Client: Which surface does this antibody Fv cover on its target, the ligand-binding domain of an archaeal AsnC/Lrp transcription regulator?

The target sequence is: MRAYILITTKPGTSEEIVKALKTLKDIKGVVQADSVYGRFDVIVTIEAENLEEITKLVYNVIEKIPNIIHTETALALFR

The starting Fv is: VH: EVQLQESGPSLVKPSQTLSLTCSVTGDSVTDDDWNWIRKFPGNKLEYMGYISKRGDTFYNPSLESRISITRDTSKNQYYLQLNSVTTEDTATYFCARLQIVLEPGYWGQGTTLTVSS VL: QAVVTQESALTTSPGETVTLTCRSSTGAVTSDNLANWVQEKPDHLFTGLIGGTSYRFPGVPARFSGSLIGDKAALTITGAQTEDEAIYFCALLYNFVYVFGGGTKLTVL

Here is the predicted structure of the unmutated complex.
């Protein structure tokens, strides 16, 4: 299944957070991370077998990165 | 600079509940994940669990029936409760911020707690 | 339950390269285990060295590096110094929680 993690960061920290995700390289399921302009500051694309694996990535990796204020998960409805 | 300070009793009787406080300065308990770790006589470390920035808790399965981690955001503190203690729970208890990237983690100085009659 | 195994003791000399290892009972250590390395010096002084397998934290000397070697996580000290004499713990992540190894006592003579 595919998910998008929509991330709000402290001002000026989105590029640093994308680089941190790349430093953690080879984490299973992380497809892409982009610094974006808009309602969110970073979008992470995840492909995983189930919701449990997505939840592990959010808590174990994404939310452990400093300067992240808030995350929201959007699940792809069809695959 | 982040500082963590453990506090609580140094002696607890068997079958009672162990309760410890960690006071945090230089960071908010809502901005990071906050851990409890203990060191046994003989220098073995055990990761006990954490409370996440969202307030969700994750525990070592060996302790899951006895452990509770909570926080008070107004005091910037988080707490360890361990029920039904035995002499095998005698250890030095640490609160800690563990990190995976970017910023350093911090450990408290530790508080030694003895379980004895 | 996972068991994390480290060498109990290693001896090195100043200027030498030494590698400490961290093995998982459940199989090969991968980047998903987010290997974490901490140093303990006397009076319970814990210092985080490496997170996320290979990320060296700010203020940690460049001689410390983390990697995966074969099926294990590894901490390498390139050019060991006498102040590196300490106990080194690794921790591996399993299902939201870490498991610590038994610690390696490093002696630098």
């Amino acid at each position: 299944m595919r998910a998008y993690i929509l991330i709000t960061t402290k001002p000026g920290t989105s590029e640093e957070i994308v680089k941190a995700l790349k430093t953690l390289k080879d984490i299973k399921g992380v497809v892409q991370a982009d610094s974006v302009y808009g309602r969110f500051d970073v979008i992470v694309t995840i492909e995983a077998e189930n919701l449990e694996e997505i939840t592990k990535l959010v808590y174990n990796v994404i939310e452990k990165i400093p300067n992240i204020i808030h995350t929201e998960t959007a699940l792809a409805l069809f695959r | 600079e982040v500082q963590l300070q453990e506090s609580g009793p140094s002696l607890v009787k068997p079958s009672q509940t162990l309760s410890l406080t960690c006071s945090v300065t230089g960071d908010s308990v809502t901005d990071d994940d906050w851990n409890w770790i203990r060191k046994f006589p003989g220098n073995k470390l055990e990761y006990m669990g954490y409370i996440s920035k969202r307030g969700d808790t994750f525990y070592n399965p060996s302790l899951e029936s006895r452990i509770s981690i909570t926080r008070d955001t107004s005091k910037n503190q988080y707490y360890l409760q361990l029920n039904s203690v035995t002499t095998e729970d005698t250890a030095t208890y640490f609160c800690a911020r563990l990190q995976i990237v970017l910023e350093p983690g911090y450990w408290g100085q530790g508080t030694t707690l003895t379980v004895s009659s | 339950q996972a068991v994390v195994t480290q060498e109990s003791a290693l001896t090195t000399s100043p200027g030498e390269t030494v590698t400490l290892t961290c093995r998982s009972s459940t199989g090969a250590v991968t980047s998903d285990n987010l290997a974490n390395w901490v140093q303990e010096k006397p009076d319970h002084l814990f210092t985080g060295l490496i997170g996320g397998t290979s990320y060296r934290f700010p203020g940690v000397p460049a001689r410390f590096s983390g990697s995966l070697i074969g099926d294990k996580a590894a901490l390498t000290i390139t050019g060991a110094q006498t102040e590196d004499e300490a106990i080194y713990f690794c921790a591996l992540l399993y299902n939201f929680v870490y498991v610590f190894g038994g610690g390696t006592k490093l002696t630098v003579l």

Consultant: A mostly helical face, spanning A20 to K28 and E52 to T71. Numbering is sequential along each chain, and residues without a heavy-chain or light-chain label are the target's. All structures and outcomes here are computed, not measured.

Client: With the starting design as the reference, what does light-chain D32→S/F57→L/F96→Y do?

Consultant: Light-chain D32 hydrogen-bonds to the K28 backbone, light-chain F57 has no lasting contact, and light-chain F96 rests against T55, K56 and Y59. Predicted affinity is far lower. No reliable binding geometry emerges, so the cause is unclear.

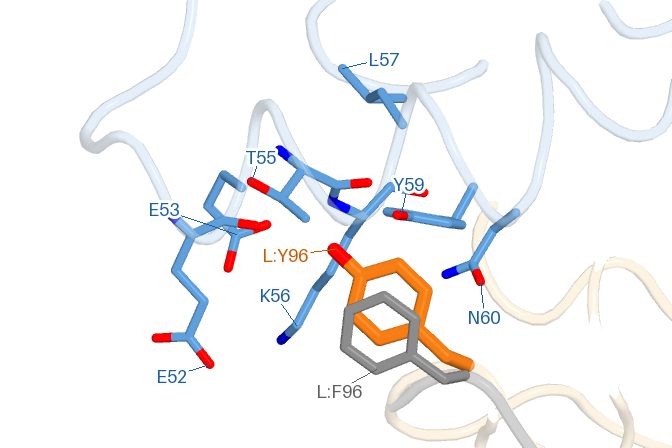
Light-chain F96→Y overlaid on the reference pose near T55, K56 and Y59, with the old side chain gray, the new one orange and target residues blue. Throughout, dashed lines are the polar contacts of just the one model drawn; the text goes by what most predictions agree on, which may be fewer bonds.

Client: And heavy-chain D56→N/light-chain L34→V/G52→A?

Consultant: Heavy-chain D56 hydrogen-bonds to Y59 and lies against it, light-chain L34 contacts I27 and N60, and light-chain G52 grazes L24. The calculation strongly disfavors this variant and cannot place it reliably. Shortening the leucine may cost packing.

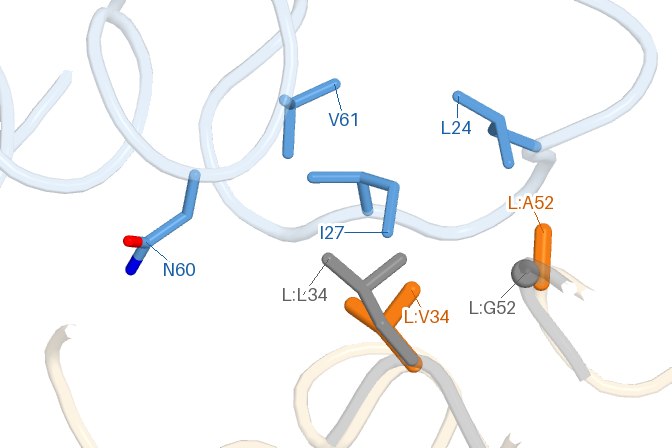
Light-chain L34→V/G52→A overlaid on the reference pose beside L24, I27, N60 and V61.

Client: What about heavy-chain V101→L/L102→M/light-chain L34→F?

Consultant: In CDR-H3, heavy-chain V101 touches A20, L24 and I65, and heavy-chain L102 touches E16, A20 and P66. Light-chain L34 meets I27 and N60. These mutations are predicted to weaken binding greatly. The methionine keeps its contacts, but the new leucine loses I65 and the phenylalanine trades N60 for V61. Light-chain hydrogen bonds to D26 and K28 vanish, suggesting that extra bulk displaces CDR-L1.

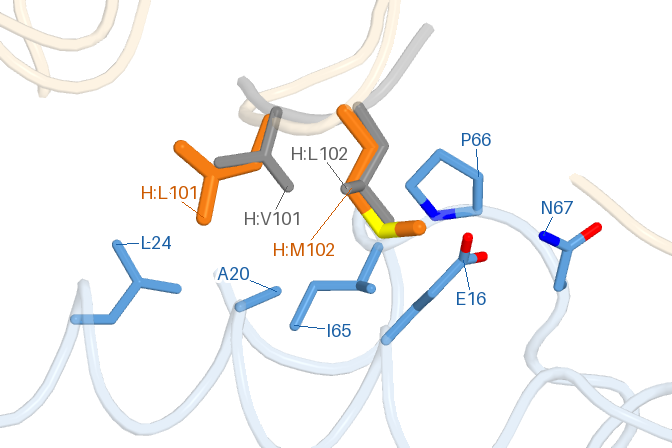
Heavy-chain V101→L/L102→M near E16, A20, L24, I65 and P66.

Client: How does heavy-chain D56→Y/light-chain Y55→F fare?

Consultant: The aspartate hydrogen-bonds to Y59, and the light-chain tyrosine leans on T23. Predicted affinity is much lower, with no dependable pose. A ring may fit poorly beside Y59, though the lost hydroxyl could also matter.

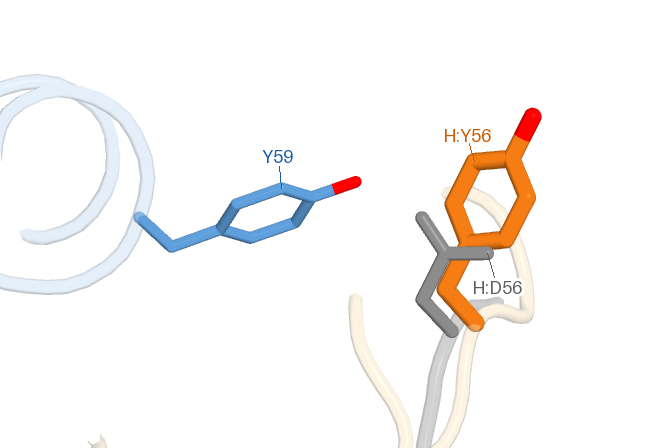
Heavy-chain D56→Y overlaid on the reference pose next to Y59.

Client: And heavy-chain Y50→V/light-chain F96→Y?

Consultant: Heavy-chain Y50 brushes Y59, N60 and K64, while light-chain F96 covers T55, K56 and Y59. The pair is strongly disfavored by the calculation, and its placement is uncertain. Valine may leave a gap where the tyrosine sits.

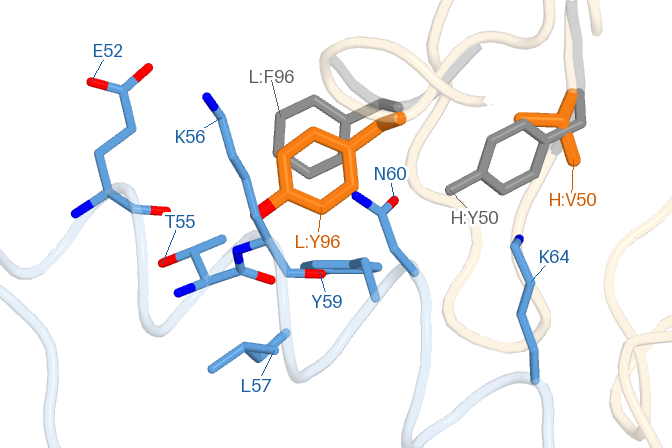
Heavy-chain Y50→V/light-chain F96→Y overlaid on the reference pose around K56, Y59, N60 and K64.

Client: What happens with heavy-chain E103→K/light-chain F96→Y?

Consultant: Heavy-chain E103 lies against P66, and light-chain F96 against T55, K56 and Y59. Predicted affinity is higher, and this becomes the reference. The lysine keeps P66 and hydrogen-bonds to N67, perhaps offsetting its closeness to the like-charged K10. The tyrosine retains K56 and Y59. Neither earns the credit alone, but tyrosine can evidently be accommodated here.

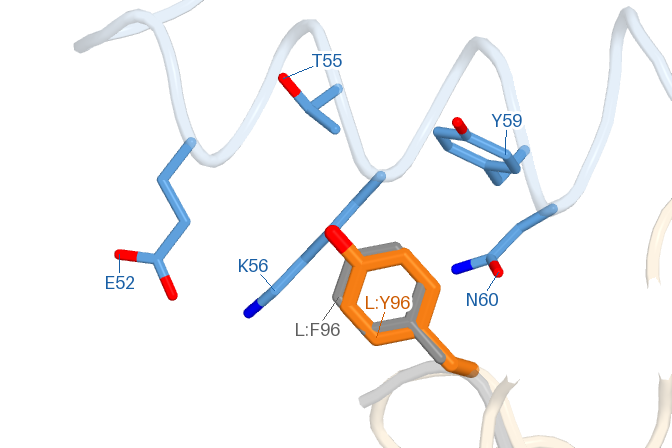
Light-chain F96→Y beside T55, K56 and Y59.

Client: From there, what about heavy-chain L102→I/light-chain L34→Y?

Consultant: The heavy-chain leucine contacts E16, A20 and P66, and the light-chain one now only skims L24, I27, N60 and V61. The variant is predicted to weaken binding sharply and has no reliable pose. Tyrosine may be too large for that spot.

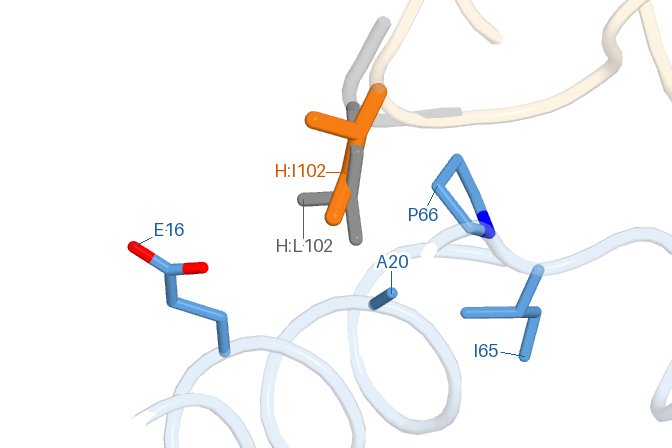
Heavy-chain L102→I near E16, A20, I65 and P66.

Client: And heavy-chain L102→F/light-chain L34→G?

Consultant: These replace the same leucines, by P66 and N60 respectively. Predicted affinity is again far lower, without a trustworthy pose. Glycine may leave a cavity, or phenylalanine may crowd the target.

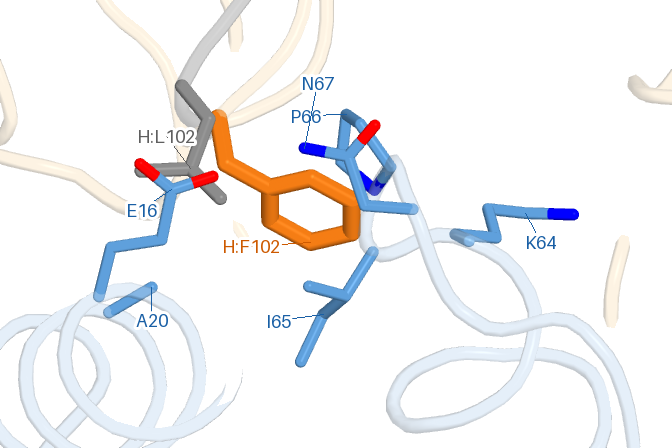
Heavy-chain L102→F overlaid on the reference pose near E16, A20 and P66.

Client: What does heavy-chain R54→N/I100→F/light-chain Y96→F do?

Consultant: Heavy-chain R54 forms a salt bridge with E63 and hydrogen-bonds to T71. Heavy-chain I100 touches V61 and K64, and light-chain Y96 touches K56 and Y59. The calculation heavily disfavors the combination and finds no convincing pose. Asparagine lacks arginine's charge and reach, which is one plausible cause.

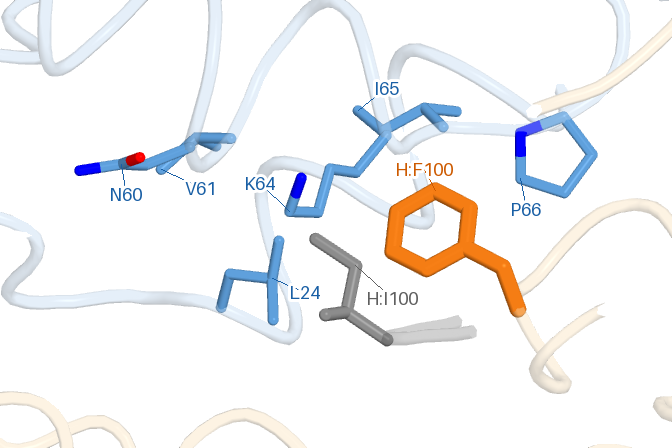
Heavy-chain I100→F overlaid on the reference pose near L24, V61, K64 and I65.

Client: How about heavy-chain S52→R/L102→G/G105→S?

Consultant: Heavy-chain S52 sits against Y59, heavy-chain L102 against E16, A20 and P66, and heavy-chain G105 has no regular partner. This is predicted to strengthen binding and becomes the reference. The arginine keeps Y59 and adds a salt bridge to E63, the glycine only grazes P66, and the new serine stays clear of the target.

The backbone of heavy-chain L98 gains a hydrogen bond to K64, and heavy-chain V101 reaches T23. Meanwhile, heavy-chain Y50 loses its bond to K64, and heavy-chain K53 leaves E63. The new charge pair and a more flexible CDR-H3 could both contribute.

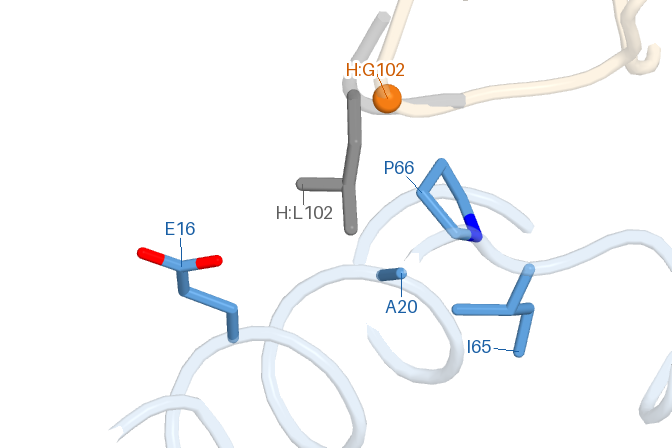
Heavy-chain L102→G near E16, A20, I65 and P66.

Client: And heavy-chain V101→A/light-chain S31→I?

Consultant: The valine contacts A20, T23 and L24, while the serine touches D26 and hydrogen-bonds to the K25 backbone. Predicted affinity is much lower. Alanine scarcely reaches A20 and P66, and isoleucine meets D26 and I27 without a hydrogen bond. Heavy-chain L98 also loses its bond to K64. Both lost packing and the missing hydroxyl probably matter.

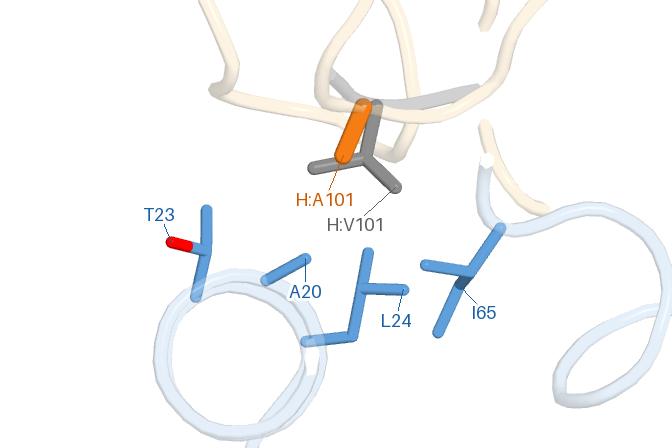
Heavy-chain V101→A facing A20, T23, L24 and I65.

Client: What about light-chain D32→S/L34→I/S54→A?

Consultant: Light-chain D32 rests on K28 and bonds to its backbone, light-chain L34 contacts N60, and light-chain S54 brushes T23. The variant is disfavored by the calculation. The new serine just grazes K28, isoleucine skims I27 and V61, and alanine makes no lasting contact. Heavy-chain L98 also releases K64. Isoleucine's different branching may loosen the fit at N60.

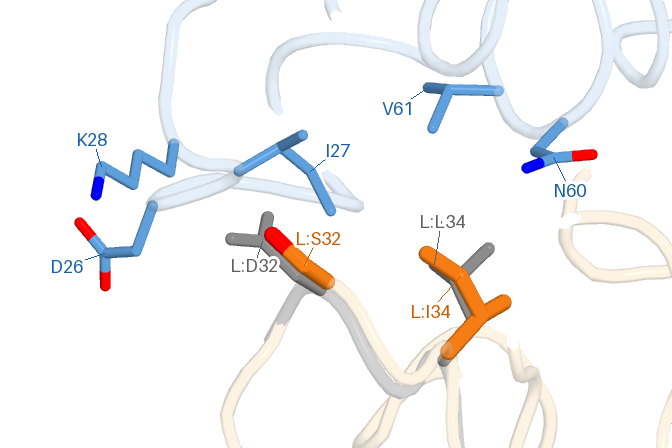
Light-chain D32→S/L34→I near I27, K28, N60 and V61.

Client: How does heavy-chain D56→V/light-chain S31→E fare?

Consultant: Heavy-chain D56 now only brushes Y59, and light-chain S31 bonds to the K25 backbone beside D26. The pair is predicted to weaken binding greatly, leaving the pose unresolved. Glutamate could be repelled by the acidic D26.

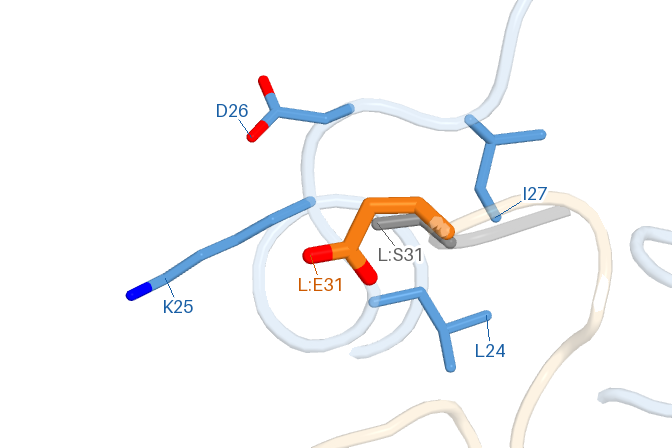
Light-chain S31→E overlaid on the reference pose beside K25, D26 and I27.

Client: And heavy-chain F58→W/light-chain Y96→V?

Consultant: Both original rings lie against Y59, and the light-chain one also meets K56. Predicted affinity is far lower, with no reliable placement. Enlarging one ring while removing the other may spoil the fit around Y59.

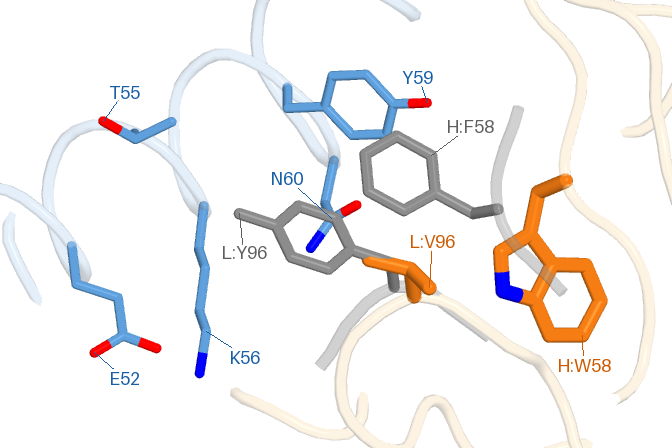
Heavy-chain F58→W/light-chain Y96→V near K56, Y59 and N60.

Client: What happens with light-chain D32→Y/Y94→D?

Consultant: Light-chain D32 holds K28 through packing and a bond to its backbone, while light-chain Y94 has no steady partner. The calculation disfavors this variant. The new tyrosine contacts L57 instead of K28, the aspartate engages nothing, and light-chain N95 loses its packing against K56. The light-chain loops may shift unhelpfully.

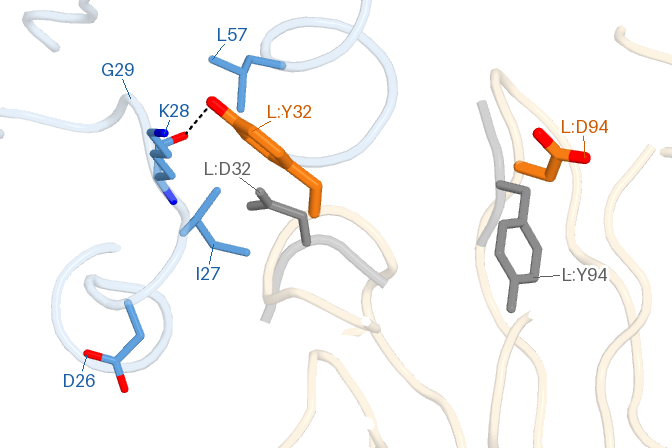
Light-chain D32→Y/Y94→D near D26, K28 and L57.

Client: And light-chain D32→S/N95→D?

Consultant: Light-chain D32 bonds to the K28 backbone. Light-chain N95 lies along K56 and hydrogen-bonds to it, while its own backbone bonds to N60. Predicted affinity is higher, making this the reference. The new aspartate forms a salt bridge with K56 and keeps the N60 bond, while the serine hardly reaches K28. Heavy-chain V101 regains I65, and light-chain S31 switches its bond to the D26 backbone. The salt bridge is the likeliest benefit, though it is not isolated.

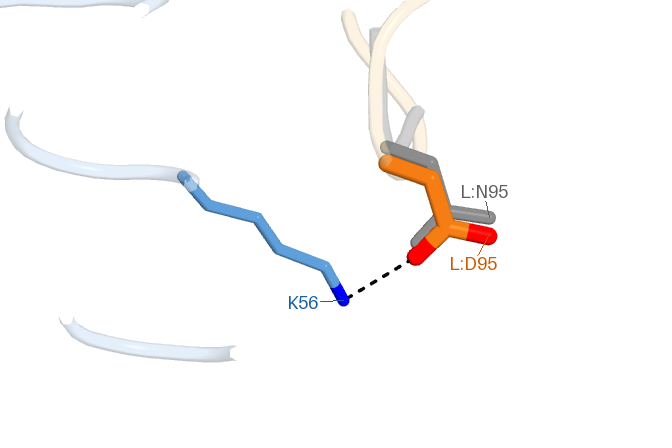
Light-chain N95→D beside K56.

Client: What about light-chain L34→D/D95→E?

Consultant: The leucine rests on N60 and V61, and the aspartate pairs with K56. The variant is strongly disfavored by the calculation and has no dependable pose. Burying a charge against V61 is probably costly.

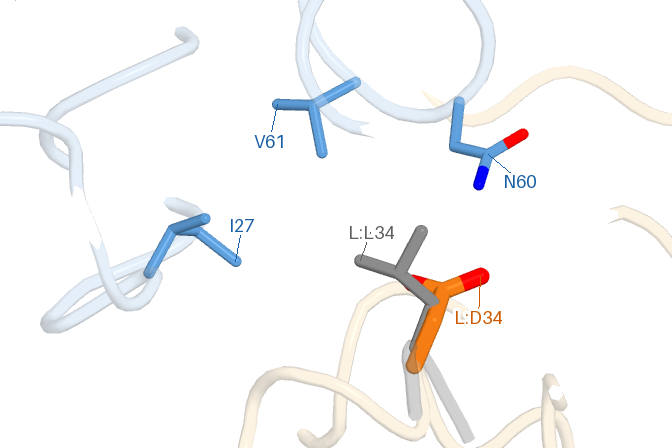
Light-chain L34→D overlaid on the reference pose near I27, N60 and V61.

Client: And light-chain S31→W/D95→E?

Consultant: The serine touches I27 and bonds to the D26 backbone, and the aspartate pairs with K56. These mutations are predicted to weaken binding. Tryptophan covers D26 and I27 but loses the hydrogen bond. Glutamate keeps the salt bridge and the N60 bond, yet stops packing against K56 and approaches the acidic E52. Either could explain the decline.

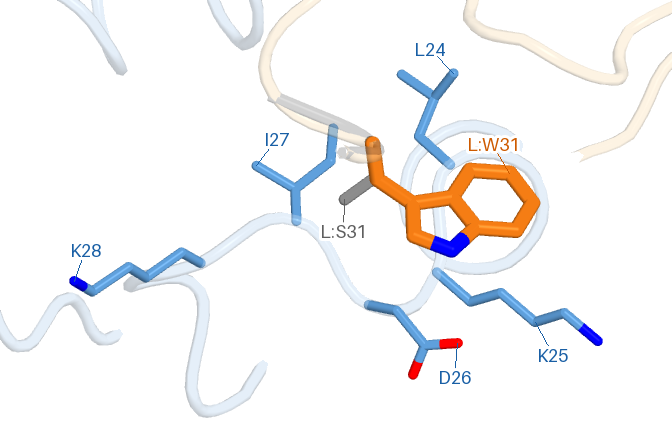
Light-chain S31→W beside K25, D26, I27 and K28.

Client: Which design is best overall?

Consultant: The one carrying heavy-chain S52→R/L102→G/E103→K/G105→S and light-chain D32→S/N95→D/F96→Y. Its predicted affinity is far higher than the starting design's, and its interface is modelled with confidence.

Its sequence is: VH: EVQLQESGPSLVKPSQTLSLTCSVTGDSVTDDDWNWIRKFPGNKLEYMGYIRKRGDTFYNPSLESRISITRDTSKNQYYLQLNSVTTEDTATYFCARLQIVGKPSYWGQGTTLTVSS VL: QAVVTQESALTTSPGETVTLTCRSSTGAVTSSNLANWVQEKPDHLFTGLIGGTSYRFPGVPARFSGSLIGDKAALTITGAQTEDEAIYFCALLYDYVYVFGGGTKLTVL

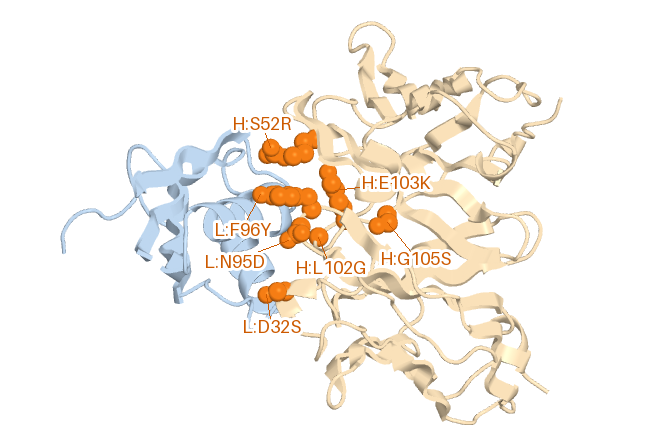
The whole final complex, with the target pale blue, the binder pale orange and side chains that differ from the start as orange spheres.

Client: So what does this target want from a binder?

Consultant: The predictions favor complementary charges along one helix: light-chain D95 for K56, heavy-chain R52 and R54 for E63, and heavy-chain D33 for K64. They favor aromatic rings around Y59, from heavy-chain F58 and light-chain Y96.

The nonpolar patch of A20, L24, V61 and I65 suits medium aliphatic side chains, namely heavy-chain I100 and V101 and light-chain L34. Heavy-chain position 102 needs no side chain, and its neighbor, heavy-chain K103, covers P66. At the edge, the small hydroxyl of light-chain S31 suits the D26 backbone.

The calculations argue against replacing light-chain L34, resizing heavy-chain V101, putting bulk or negative charge at light-chain position 31, and lengthening light-chain D95 toward E52. Variants that replace heavy-chain D56 also fare poorly. Because every variant combines mutations, each of these preferences remains an inference.